# Fitting a helical minibinder to a DNA methyltransferase

This site on a DNA methyltransferase poses a problem of mixed chemistry. Its helices and loops display aliphatic and aromatic side chains alongside charged groups and exposed backbone. A binder has to cover the greasy parts while paying for any polar group it takes out of water.

Target sequence, possibly a single domain of the enzyme: MKYLAANFGKKLREIRKVKGVSQDKLALIADIDRSYVGRIERGEVNITLEKVYKLADALECDVTELLPLT

Starting minibinder, 91 residues: SKSKKEKEAKALLLFIIELYIAFDKEDKDKKEKREEADKLFKELLMSLYKKGFSVEIFKKALEELYKEGMISEAIFKQVKKILNEVEAEIS

Nothing here is measured: all structures and outcomes are computational predictions.

At the start, binder helix 1 lies across target L4, F8, I47, L49 and the C-terminal loop, while helix 2 meets target L49, Y53, V63, T64 and L67. Each design makes one replacement in the current lead, initially the starting sequence. Residues belong to the binder unless labelled as the target's.

## 1. L12Y

L12Y underperforms in silico and is dropped. Tyrosine at this helix 1 position touches target L67 and L69, as leucine does. Elsewhere, E8 loses its hydrogen bond to the target T70 backbone, I16 leaves target L67, and F41 leaves target L49. The larger ring may unsettle the fit without finding a new partner.

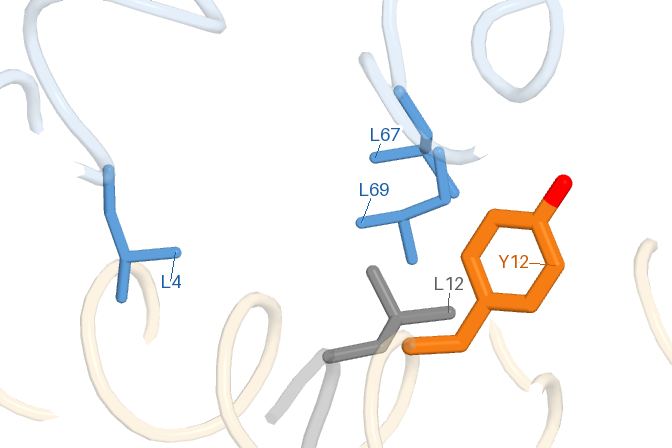
L12Y beside target L4, L67 and L69, with the old side chain gray, the new one orange and target residues blue. Each close-up shows one of several predicted models, with close polar atoms joined by dashes; a bond that most other predictions lack is treated as absent in the text.

## 2. L19A

With L19A the modelled interface improves, and this design becomes the current lead. Alanine, in helix 1, gives up leucine's contacts with target I47 and V52 but still touches target L49 and keeps the backbone hydrogen bond to it. F15 now reaches target I47 and L67, and L14 reaches target L4, although E8 and I16 lose contacts. The smaller side chain probably lets the F15 ring settle further into the site.

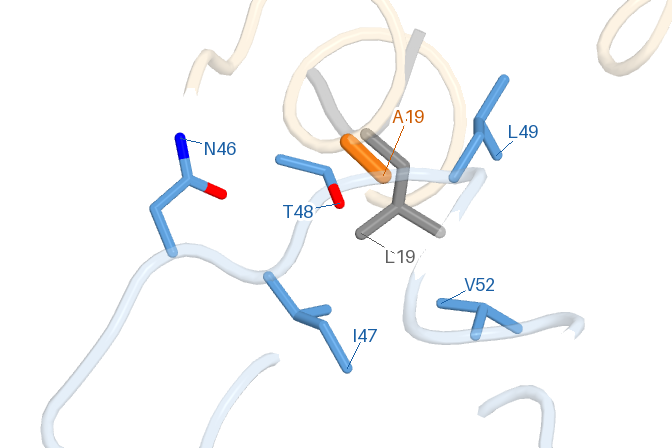
L19A with target N46, I47, T48, L49 and V52.

## 3. L14S

L14S is predicted to be neutral, so the lead keeps leucine. L14, in helix 1, rests against target M1 and L4, which serine only grazes. This hydrophobic contact at the target's N-terminus seems to contribute little.

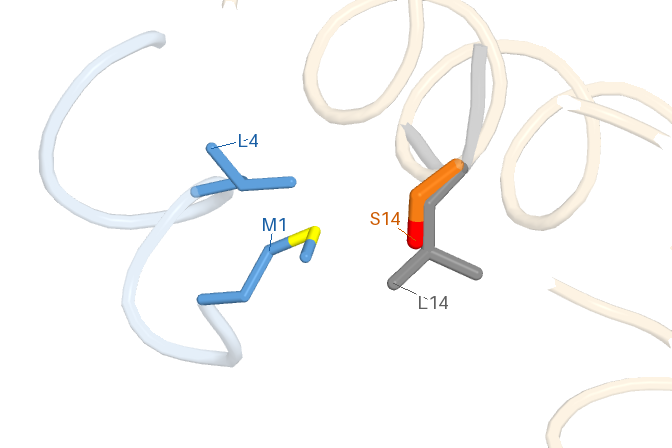
L14S next to target M1 and L4.

## 4. F41V

The modelled interaction gets weaker with F41V, which is set aside. In helix 2, valine makes fuller contact with target L49 than phenylalanine does. Y20 loses that same partner, A22 leaves target N46 and L40 leaves target E50, while other contacts form, including F15 with target V52. These mixed changes do not clearly explain the result.

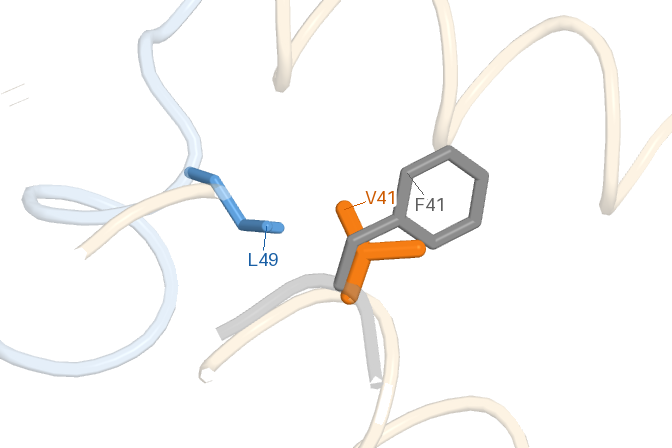
F41V and target L49.

## 5. E43W

E43W leaves the modelled interface about as good as before and is not kept. Both side chains, on helix 2, merely brush target Y53. A hydrogen bond appears between the L40 backbone and that tyrosine, but the large indole apparently finds little to cover.

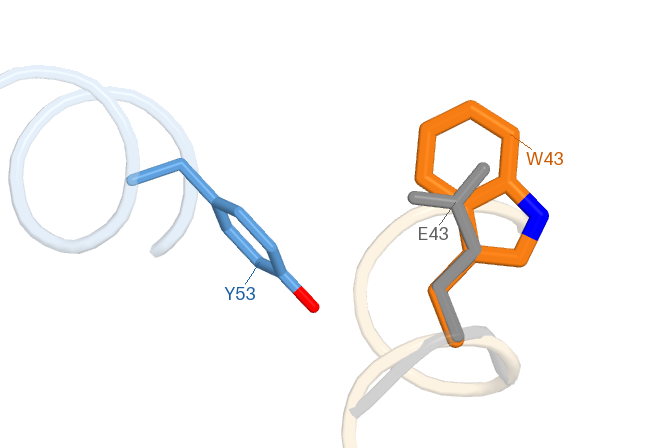
E43W near target Y53.

## 6. A19S

A19S performs on a par with the current lead in silico, and alanine stays. Serine preserves the contacts with target L49 and adds a hydrogen bond to the target I47 backbone. It is nearly as small as alanine, and the new bond may just repay the cost of desolvating its hydroxyl.

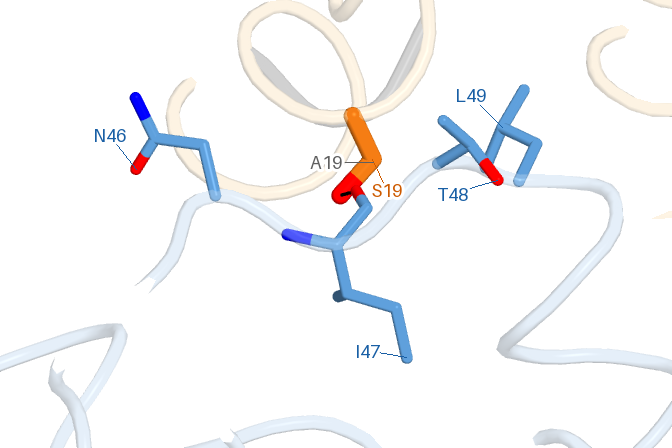
A19S alongside target N46, I47, T48 and L49.

## 7. D24W

The D24W design is expected to be a weaker binder and is discarded. D24, in helix 1, forms a salt bridge with target K51, though it also sits near the like-charged target E50. Tryptophan finds no stable partner, and the salt bridge from K33 to target E50 disappears too. Losing these charge pairs plausibly outweighs reduced repulsion and a new contact between F23 and target E50.

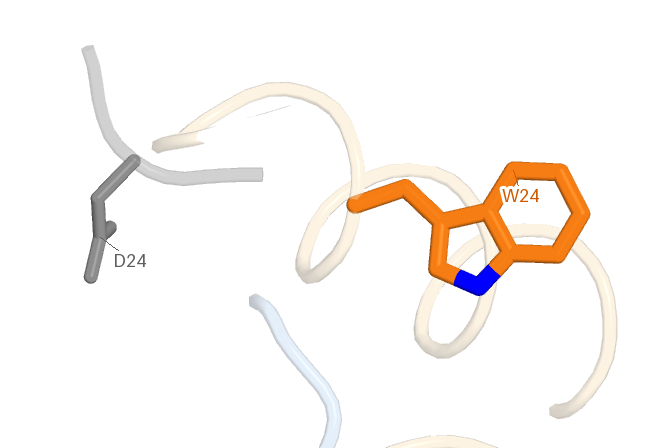
D24W with the old binder laid onto the new pose and no target residue close enough to draw.

## 8. A19R

A19R is predicted to be deleterious, so the lead stands. Arginine retains the contacts with target L49, touches target T48 and hydrogen-bonds to target N46. However, F15 loses target I47 and A22 loses target N46. The long side chain appears to gain its contacts at its neighbours' expense.

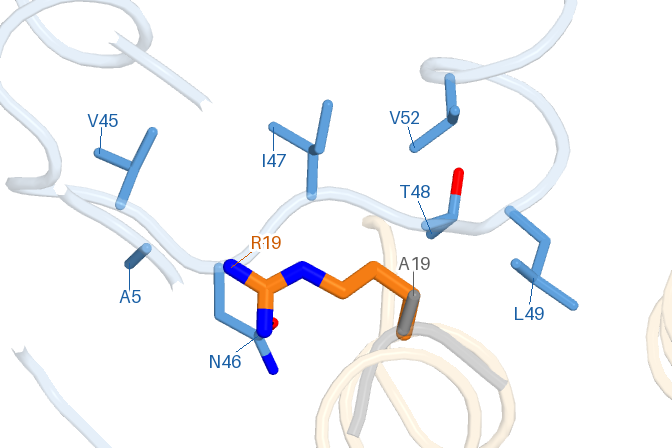
A19R among target residues including N46, I47, T48, L49 and V52.

## 9. A22N

The modelled interaction is essentially unchanged by A22N, which is not carried forward. Alanine, in helix 1, lies against target N46 and T48. Asparagine keeps the latter contact and hydrogen-bonds to the backbone of target N46 and I47, while L40 slips off target E50. The new bonds may simply replace ones made with water.

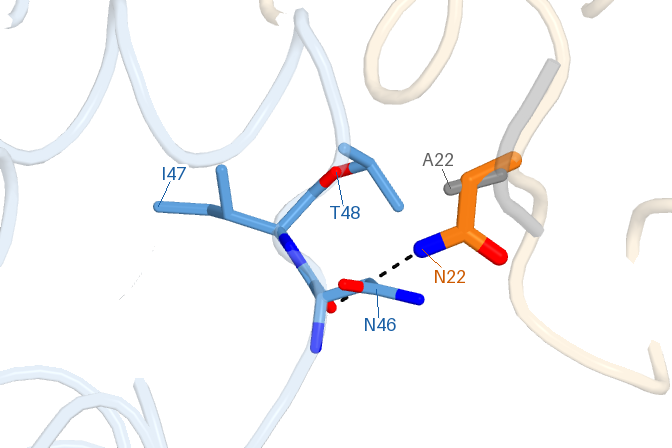
A22N by target N46, I47 and T48.

## 10. L48E

With L48E the modelled interface deteriorates sharply, and the replacement is rejected. L48, in helix 2, covers target T64 and L67. With glutamate the binder cannot be placed reliably, so no new contacts can be interpreted. A likely cause is the cost of pressing a carboxylate against a largely nonpolar patch.

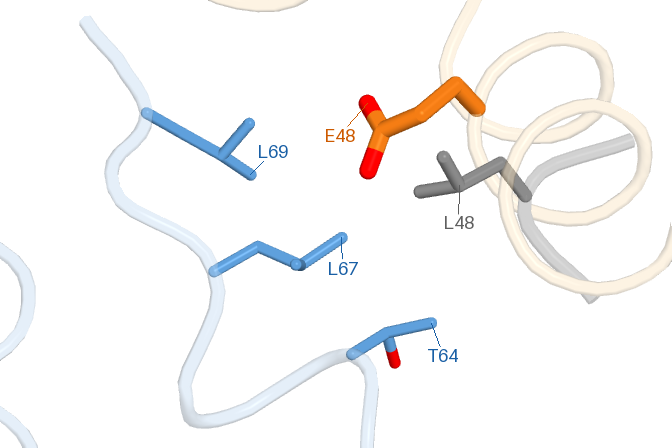
L48E with target T64, L67 and L69.

## 11. L40A

L40A underperforms the current lead in silico, and leucine remains. From helix 2, leucine spans target L49, E50 and Y53, whereas alanine misses the glutamate. That contact also vanishes in the neutral A22N design, so thinner hydrophobic coverage is the more plausible explanation.

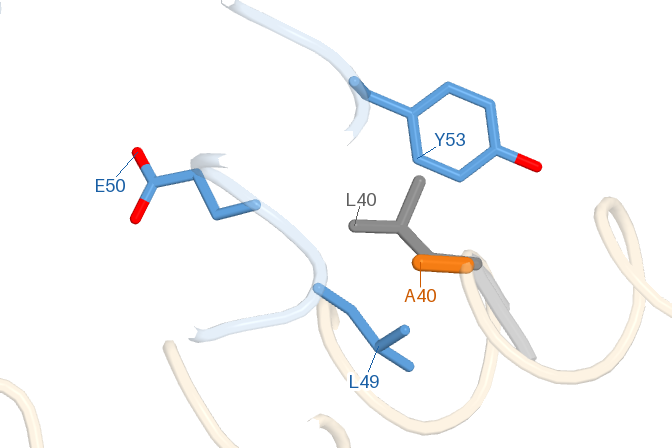
L40A opposite target L49, E50 and Y53.

## 12. A19M

A19M weakens the modelled interaction and is not adopted. Methionine reaches target I47 and V52 in addition to target L49, just as the original leucine does. F15 withdraws from target I47 and L67, and L14 from target L4, reversing the gains of design 2. Leucine, arginine and methionine here all coincide with F15 missing target I47, which suggests that size matters more than polarity.

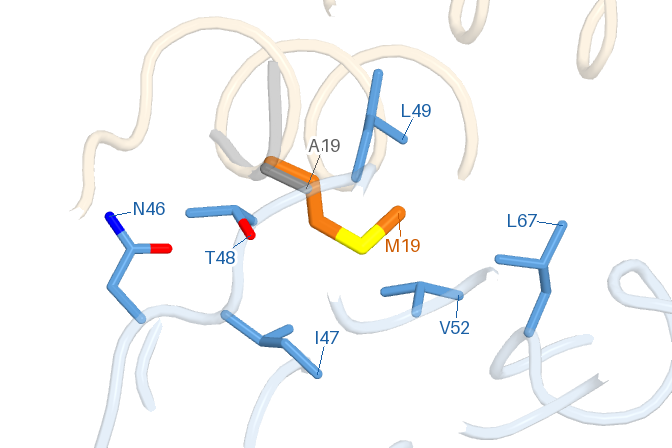
A19M amid target residues including I47, L49, V52 and L67.

## 13. F15D

F15D is predicted to be strongly deleterious, and the lead is unchanged. The F15 ring, on helix 1, nestles among target L4, F8, I47, L67 and P68. Aspartate retains only target L4, and neighbouring L14 loses its contacts too. The replacement probably both empties a hydrophobic pocket and brings a charge to it, which renewed contact between E8 and target T70 cannot offset.

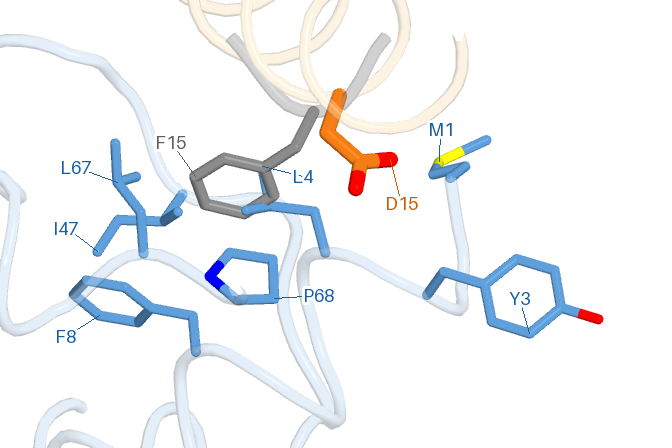
F15D with target residues including L4, F8, I47, L67 and P68.

## 14. F15G

The modelled interface deteriorates with F15G, so phenylalanine stays. Of the ring's partners, glycine keeps only a faint touch on target L4. Removing the ring is therefore costly even without adding charge, though glycine may also destabilize the helix. The drop is smaller than with aspartate, consistent with an extra penalty for charge here.

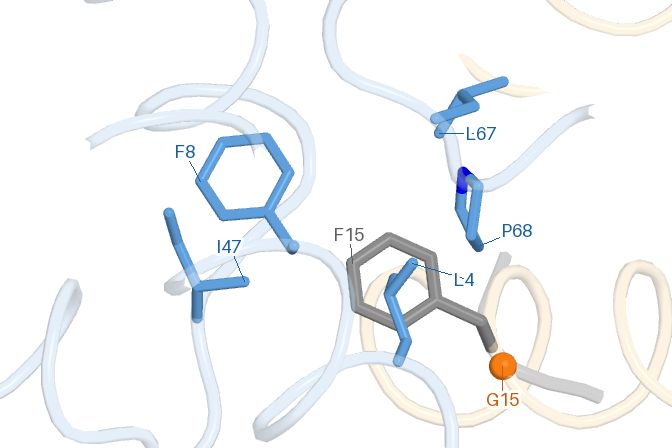
F15G facing target L4, F8, I47, L67 and P68.

## 15. L12Y

L12Y, now made alongside A19, outperforms in silico and becomes the current lead. In this background leucine touches target L67 and T70, whereas tyrosine lies along target L67, P68 and L69. F15 gains target V52, E18 gains target M1, and D24 is no longer close to target E50.

This design differs from design 1 only by L19A, so the predicted value of tyrosine depends on position 19. Alanine may let helix 1 sit so that the ring can follow the target loop.

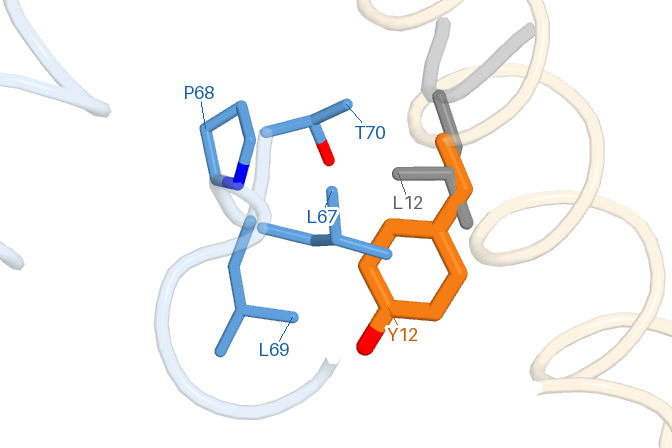
L12Y against target L67, P68, L69 and T70.

## 16. E43D

E43D is predicted to be neutral, and glutamate is retained. The shorter acid skims target Y53 just as the longer one does. Together with E43W, this suggests that position 43 is peripheral.

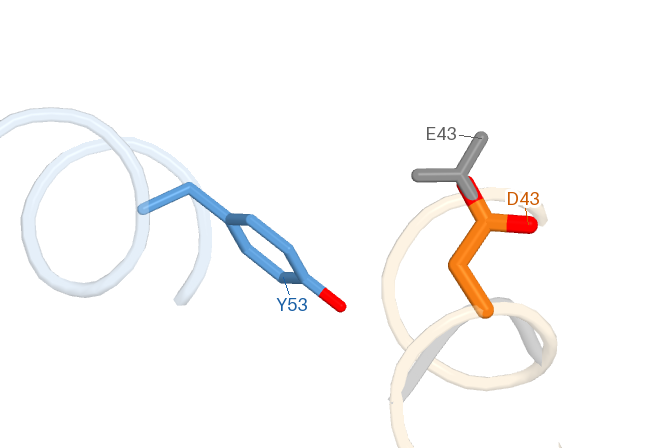
E43D beside target Y53.

## What this target wants from a binder

The best design is L12Y/L19A, which far outperforms the start in silico and has a confidently predicted interface.

Final sequence: SKSKKEKEAKAYLLFIIEAYIAFDKEDKDKKEKREEADKLFKELLMSLYKKGFSVEIFKKALEELYKEGMISEAIFKQVKKILNEVEAEIS

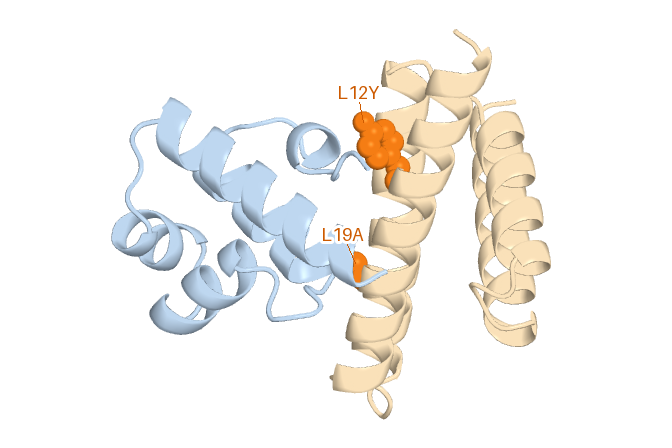
The final complex, with the target pale blue, the binder pale orange and the L12Y/L19A side chains as orange spheres.

The predictions favor a hydrophobic face shared between two helices. On helix 1, phenylalanine at 15 fills the pocket formed by target L4, F8, I47, V52, L67 and P68. A small residue at 19, alanine or serine, appears to leave it room. With alanine there, tyrosine at 12 is preferred along the target's C-terminal loop.

On helix 2, the models favor leucine at 48 against target T64 and L67, leucine at 40 over target L49 and Y53, and phenylalanine over valine at 41. At the polar edge of helix 1, aspartate at 24 is preferred to tryptophan, although its salt bridge is not among the final design's contacts. Positions 14, 22 and 43 tolerate the replacements tried.

The predictions argue against acids at 15 or 48, trimming the side chains at 15 or 40, and long side chains at 19. Extra hydrogen bonds to the target loop around N46 and I47 bring no predicted gain. A replacement that underperforms can still deserve another look once a nearby position changes.